# Designing a minibinder against a VRR-NUC domain protein

The binder covers a mixed surface on a VRR-NUC domain protein from Rhodobacterales: a hydrophobic patch assembled from strands, loops and a helix, bordered by a polar loop that offers both side-chain and backbone hydrogen bonds. All structures and binding outcomes here come from computation, and none has been measured.

Target sequence: MNRVDRESPIQIQIVEYLRSVLPAGCMVHHCKNEINKRGKGIAIELAKAKRKGAITGFPDLLVLNYANVGPCFFEVKAEGNYATDTQKEVHEQLRALGYRVAVVRSVEDVRESLRKWAVGTREITSNWRSVGEIAAEMVKGQKDE

Starting binder sequence: SEREEYRELKRMADEAMRAPPEERERLYQELLRRVDEAWRGGMSLRAIVDVMIMAALLEYLAQ

Here is the predicted structure of the unmutated complex.
């Protein structure tokens, strides 16, 4: 991997996390490449996707979850970096179509997004008995006063 | 026309799915290039996302 791309290590971690926690039948797709390998394969997949570039302004990752929610998109950024104006415009249009889109800089950001969107995961299955807690916490922003 | 271009993109996705595994990456990369061209040429985002999801789903189902 070329060291000038601070995003790549973060994206690899996120793809590894998602593939480890999403239930069977879910798919994590680099929006330029077919992805069916893990570990070293993910780094190779990402390198191929980056070489060809993304569709102009399109998010880096598409998560297909047949179990409980429609498609989700993640735009991966290194800490301190932000979505470009072109990316923000695409994100707004995707949200208007009903898709979930988040800008993420870490696995924790992804985990938070999945919680907020109530996406089923294997990690959440061990913690998903606390889905009611997460939902209550979102409502609790109103109750804790 | 946008309708004809959209059909062509869908046909390319179907061809990529039907291709032998050793050719799928090449055909998929060609599809992505054509999708980006269509997007830059004004194809609606809804159509672009539909093609992308179909391609991903077809690849998943072919496994």
């Amino acid at each position: 991997m070329n060291r000038v791309d601070r995003e790549s290590p973060i994206q690899i971690q996120i793809v590894e996390y998602l593939r480890s926690v999403l239930p069977a039948g879910c798919m994590v797709h680099h929006c330029k490449n077919e992805i069916n390998k893990r570990g070293k394969g993910i780094a190779i997949e990402l390198a191929k996707a980056k070489r060809k570039g993304a569709i102009t302004g399109f998010p880096d990752l598409l998560v297909l979850n047949y179990a409980n929610v429609g498609p989700c998109f993640f735009e991966v950024k290194a800490e301190g970096n932000y979505a470009t104006d072109t990316q923000k415009e695409v994100h707004e249009q995707l949200r208007a179509l009903g898709y979930r889109v988040a800008v993420v800089r870490s696995v924790e950001d992804v985990r938070e997004s999945l919680r907020k969107w109530a996406v089923g995961t294997r990690e959440i299955t061990s913690n998903w008995r606390s889905v009611g807690e997460i939902a209550a916490e979102m409502v609790k922003g109103q109750k804790d006063e | 026309s946008e309708r004809e271009e959209y059909r062509e993109l869908k046909r390319m996705a179907d061809e990529a799915m039907r291709a032998p595994p050793e050719e799928r990456e090449r055909l998929y990369q060609e599809l992505l290039r054509r999708v980006d061209e269509a997007w830059r040429g004004g194809m609606s985002l809804r159509a672009i996302v539909d093609v992308m999801i179909m391609a991903a789903l077809l690849e998943y189902l072919a496994q």

The hydrophobic patch includes target I55, F58, L64, F73, L94, L97 and Y99, while the polar loop includes target K32, N33 and E34, just beyond H29. The 63-residue binder lays helix 2 against the polar loop and target I55, and helix 3 across most of the patch. Mutations always refer to the binder, and each trial is compared with the parent, the best design up to that point.

1. What does W39N+A56I+Y60T do? Result: It is predicted to impair binding. In the parent, binder W39 rests on target I55 and hydrogen-bonds to the T56 backbone, binder A56 meets target H29, and binder Y60 covers target G25, M27 and Y66. The variant cannot be placed reliably. Losing two aromatic side chains or crowding H29 could be responsible.

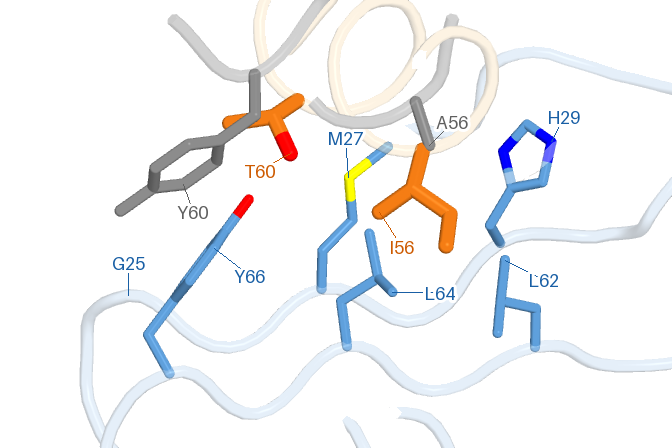
A56I+Y60T on the parent's pose near target M27, H29 and Y66, with old side chains gray, new ones orange and target residues blue. Here and below, any dashes link polar atoms that lie close in one sampled model; some don't hold up in repeat predictions, and the text doesn't count them.

2. How does R46F+E59R fare? Result: The pair is predicted to be harmful. Binder R46 originally touches target L97, and binder E59 lies near the like-charged target E34. Reversing that charge looks attractive, but the variant has no dependable binding position, so the cause remains unclear.

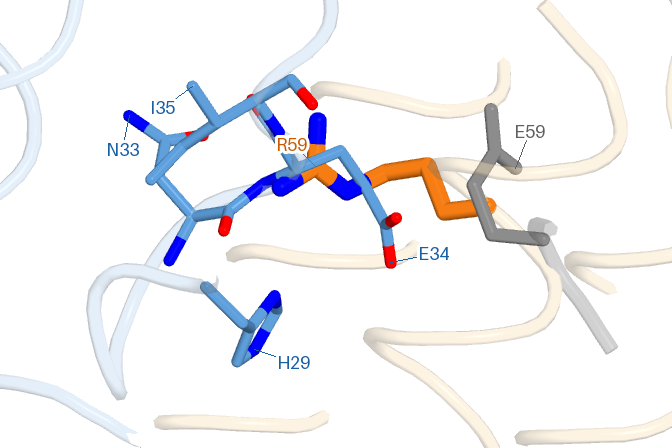
E59R on the parent's pose, beside target H29, N33 and E34.

3. What follows from D36N+V49K? Result: Binding is predicted to be impaired. The parent's D36 hydrogen-bonds to target T56, and its V49 sits among target F58, F73 and Y99. No trustworthy complex emerges. Burying lysine's charge among those rings is a plausible cost, though D36N may contribute.

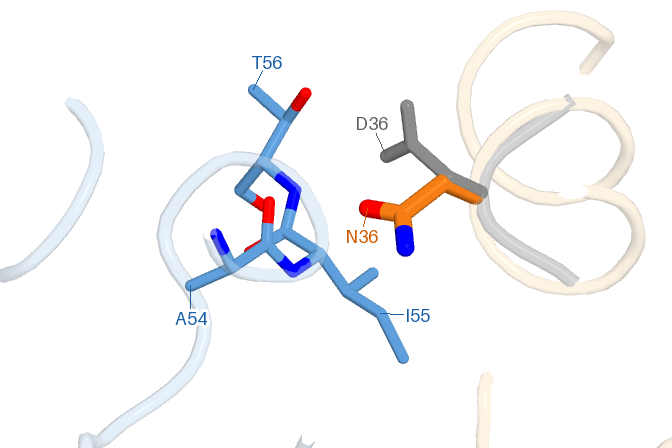
D36N on the parent's pose, with target A54, I55 and T56.

4. What is the effect of L31F+V35L? Result: It is predicted to improve binding greatly. On helix 2, binder L35 keeps valine's contact with target I55, while position 31 has no consistent target contact before or after. Binder D36 trades a hydrogen bond to the target T56 backbone for one to the I55 backbone, and binder M52 reaches target H29. Binder E25 loses its salt bridge to target K48, and binder R40 its hydrogen bond to target T56. The larger hydrophobic residues may seat the helix better, but neither can be credited alone. Both are carried forward.

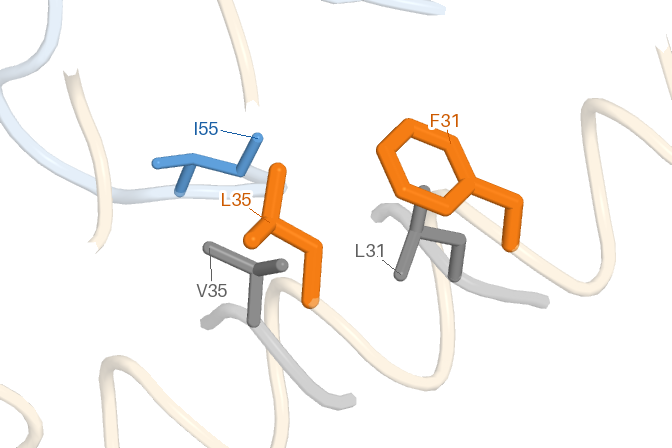
L31F+V35L with target I55.

5. How does V49W+I53F compare with the parent? Result: It is predicted to be severely damaging. On helix 3, binder V49 fits against target F58, F73 and Y99, and binder I53 against target L64. The variant finds no convincing fit, perhaps because two bulky rings overfill the space.

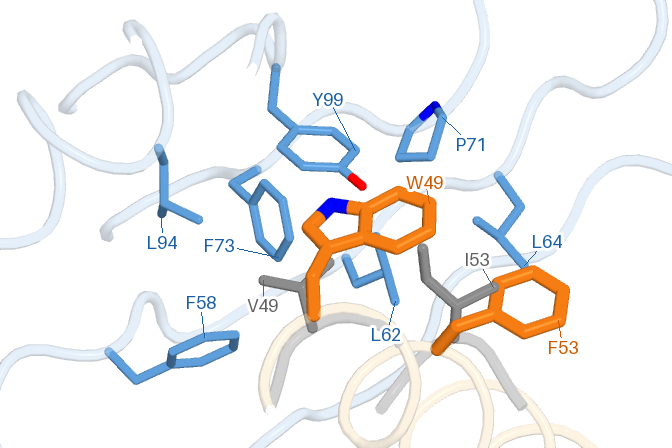
V49W+I53F on the parent's pose, among target F58, L64, F73 and Y99.

6. What happens with W39Y+A47L? Result: These mutations are predicted to impair binding sharply. Binder W39 contacts target I55, V90 and the T56 backbone, whereas binder A47 has no lasting target partner. The new contacts are uncertain. Tyrosine may cover less of the patch than tryptophan, or leucine may disturb the binder's own packing.

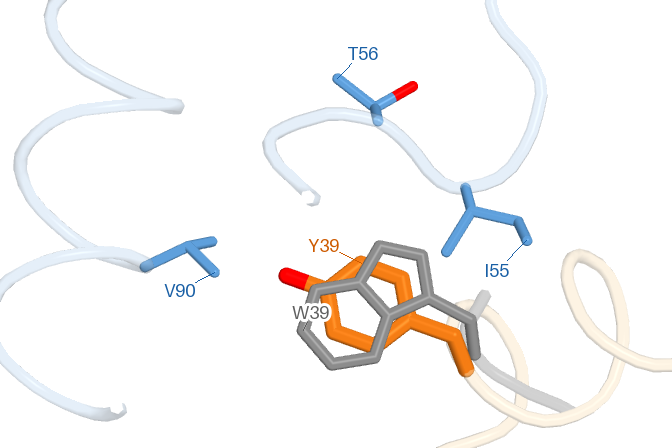
W39Y on the parent's pose, near target I55, T56 and V90.

7. What does M54A+L58S+A62L do? Result: The combination is predicted to be helpful. None of these helix 3 positions consistently touches the target in either design. Elsewhere, binder Y28 gains a hydrogen bond to the target C31 backbone, and binder W39 loses its bond to the target T56 backbone. The benefit seems indirect, possibly arising from how the helices settle together. All three mutations join the parent.

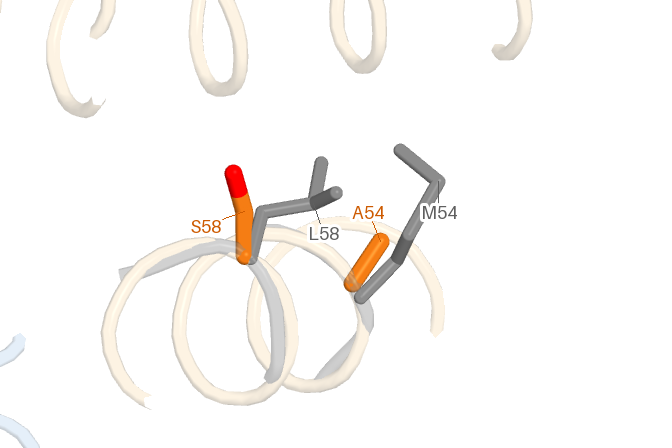
M54A+L58S, with no target residue near enough to draw.

8. How does P20S+W39R fare? Result: It is predicted to be very harmful. Binder P20 lies in a loop without regular target contact, and binder W39 only grazes target T56 in this parent, so direct contacts explain little. The variant cannot be positioned with confidence. Serine might loosen the loop, or arginine might sit poorly beside the hydrophobic patch.

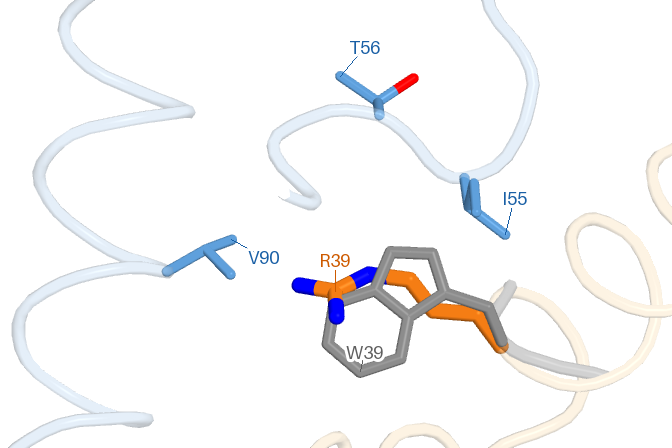
W39R on the parent's pose, near target I55, T56 and V90.

9. What comes of E25N+I53V? Result: The pair is predicted to be advantageous. Binder N25 retains glutamate's hydrogen bond to the target E34 backbone and adds one to target N33. Binder V53 still touches target L64, and binder W39 gains contact with target F58 and V90. A neutral amide may suit a loop bearing an acidic residue, and valine may let helix 3 settle closer, but their shares cannot be separated. Both are kept.

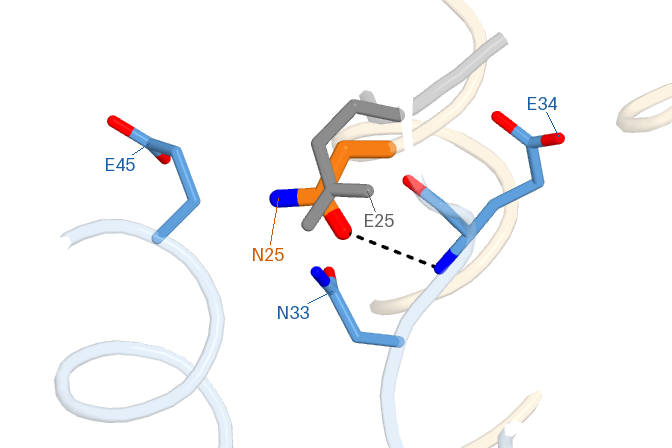
E25N with target N33, E34 and E45.

10. What is the effect of D36V+E59M? Result: It is predicted to be highly damaging. Binder D36 hydrogen-bonds to the target I55 backbone, and binder E59 to target H29. Neither nonpolar replacement is suited to those bonds, which may outweigh any relief of repulsion from target E34. No reliable complex is available to check this.

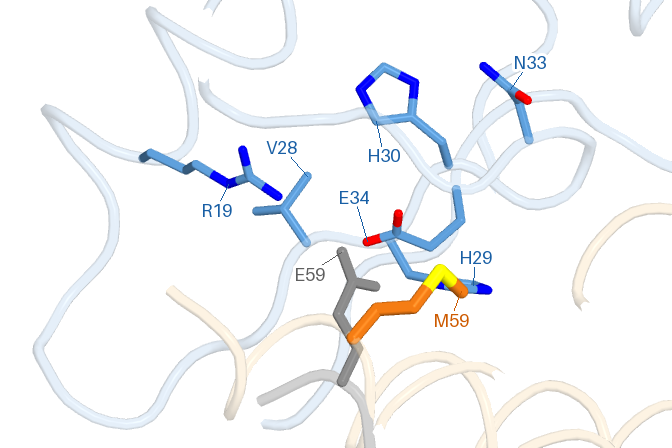
E59M on the parent's pose, near target R19, H29 and E34.

11. What happens with L45V+Y60H? Result: Binding is predicted to be greatly impaired. Binder V45 keeps target F58, Q93 and L94 but no longer reaches L97, and binder H60 loses tyrosine's contact with target M27. The binder shifts, and its N25 and Y28 lose their hydrogen bonds to the target backbone. Shortening side chains at both ends of helix 3 apparently unsettles helix 2 as well.

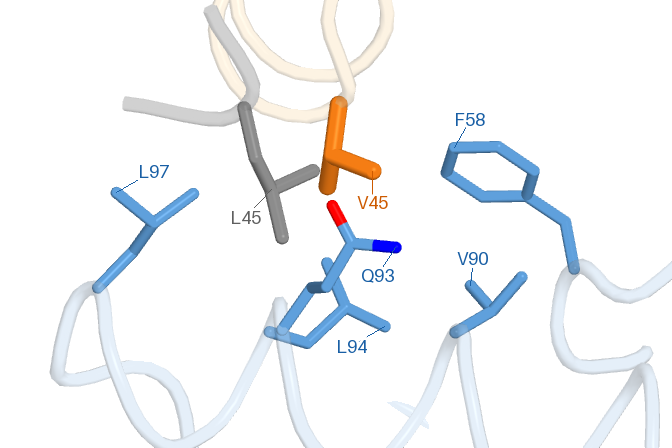
L45V among target F58, Q93, L94 and L97.

12. How does W39V+Q63D compare? Result: It is predicted to be very harmful. Binder W39 now spans target I55, F58 and V90, while the binder's terminal Q63 just brushes target E34. The variant has no well-defined placement. Valine probably cannot bridge that surface, and aspartate may add repulsion near E34.

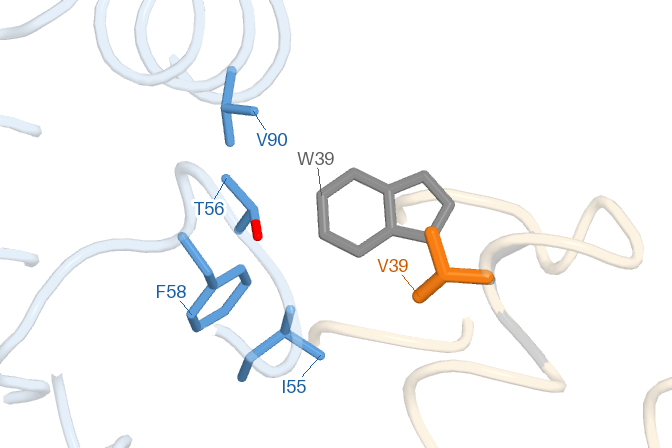
W39V on the parent's pose, with target I55, F58 and V90.

13. What does N25T+V49I do? Result: It is predicted to impair binding severely. Binder N25 hydrogen-bonds to target N33 and E34, and binder V49 nests against target F58, F73 and Y99. Although both mutations look conservative, no credible complex results. Threonine may lack the amide's reach, or the aromatic pocket may have no room for another carbon.

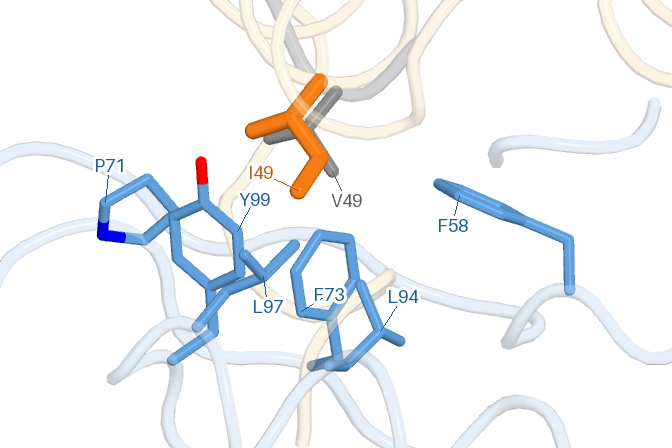
V49I on the parent's pose, among target F58, F73 and Y99.

14. What follows from M17Y+R24K+D36M? Result: The set is predicted to be strongly damaging. Binder M17 skims target H29 and E34, binder R24 leans on target E34, and binder D36 engages target A54 and I55. The variant's contacts are unresolved. Losing aspartate's hydrogen bond would fit trial 10, but the other mutations could also matter.

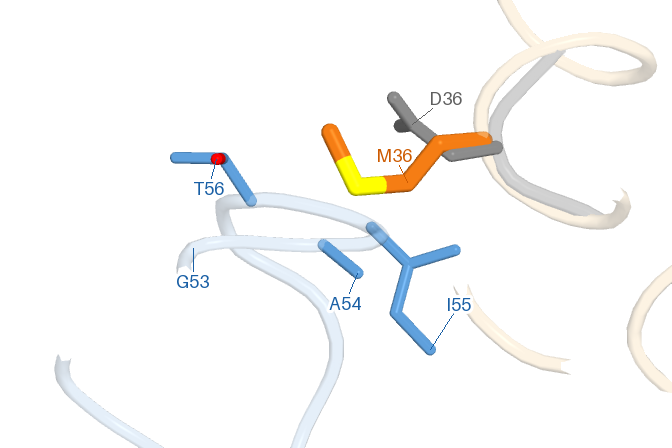
D36M on the parent's pose, beside target A54, I55 and T56.

15. How does R46K+Y60W fare? Result: It is predicted to impair binding greatly. Binder K46 still meets target L97, and binder W60 still meets target M27, while binder L57 moves from target M27 to L64. These modest contact changes do not explain so large a loss.

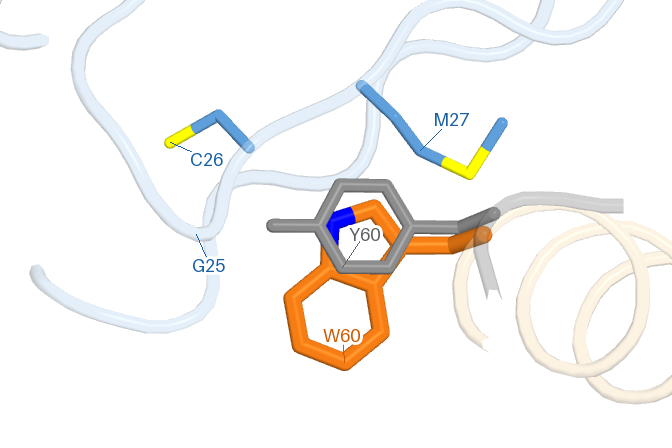
Y60W with target G25, C26 and M27.

16. What comes of L35K+D36K? Result: The pair is predicted to be highly harmful. Both parent residues lie against target I55, with binder D36 also bonding to its backbone. The variant cannot be placed with any certainty. Adjacent lysines probably suit neither the nonpolar side chain nor that hydrogen bond.

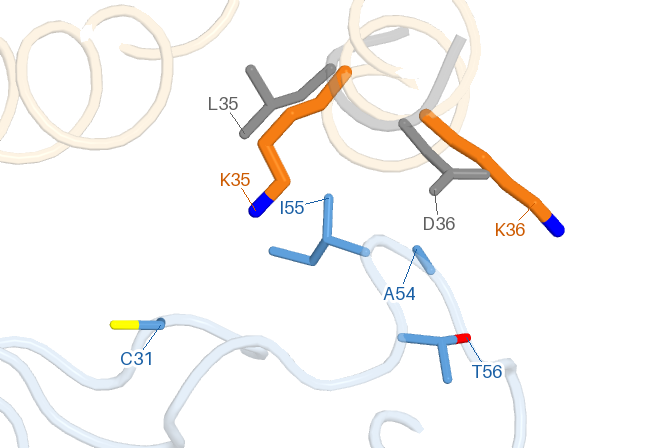
L35K+D36K on the parent's pose, near target C31, A54, I55 and T56.

17. What is the effect of M52K+L57E? Result: It is predicted to be severely damaging. Binder M52 lies against target H29, C31 and F58, and binder L57 against target M27. No dependable arrangement appears, plausibly because charged groups must shed water to enter these largely nonpolar sites.

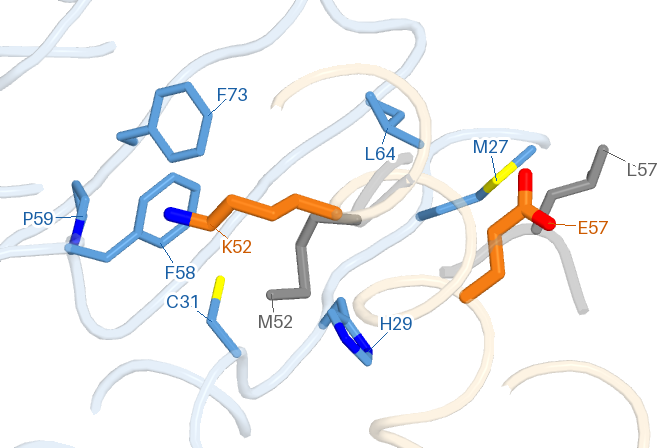
M52K+L57E on the parent's pose, with target M27, H29, C31 and F58.

18. What happens with V49I+M52K+V53L? Result: Binding is predicted to be sharply impaired. These helix 3 residues together cover the middle of the site, including target F58, L64 and F73. The variant's position is uncertain. V49I and M52K each appeared in an earlier unfavorable pair, so crowding and buried charge are both suspects, though neither is tested alone.

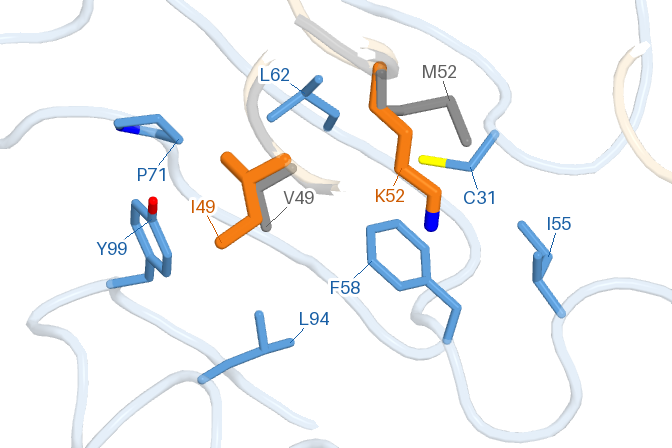
V49I+M52K on the parent's pose, near target C31, I55, F58 and Y99.

The best design is the one from trial 9. It carries E25N+L31F+V35L+I53V+M54A+L58S+A62L and is predicted to bind far better than the starting design, with a confidently modelled interface.

Final binder sequence: SEREEYRELKRMADEAMRAPPEERNRLYQEFLRRLDEAWRGGMSLRAIVDVMVAAALSEYLLQ

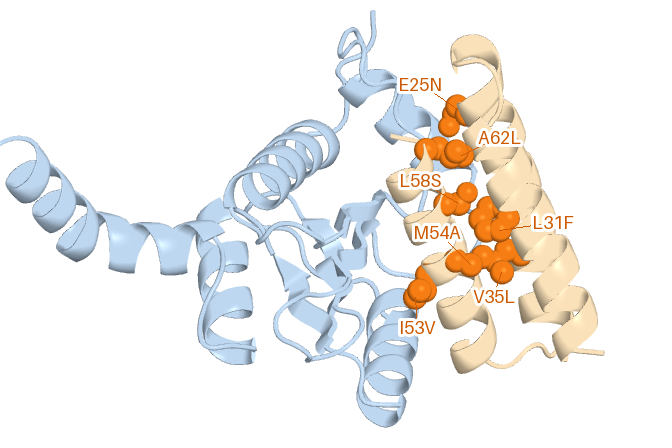
The whole final complex, with the target pale blue, the binder pale orange and side chains that differ from the start as orange spheres.

What does this target want from a binder? The predictions favor closely fitted hydrophobic side chains over its patch. Binder L45, I48, V49 and M52 gather around target F58, binder V53 meets target L64, and binder L35 and the broad ring of W39 cover target I55. At the edge, a small binder A56 faces target H29, while binder L57 and Y60 rest on target M27.

Around this core, the predictions favor specific hydrogen-bonding groups: an amide at binder 25 for target N33 and E34, tyrosine at binder 28 for target H29 and the C31 backbone, aspartate at binder 36 for the target I55 backbone, and glutamate at binder 59 for target H29. Positions without direct target contact can help too.

The predictions disfavor charge at binder 35, 49, 52 and 57, added bulk at 49 and 53, a shorter side chain at 45, and replacement of binder D36, W39, E59 or Y60. Because every trial combines mutations, these preferences are inferences from patterns rather than isolated effects.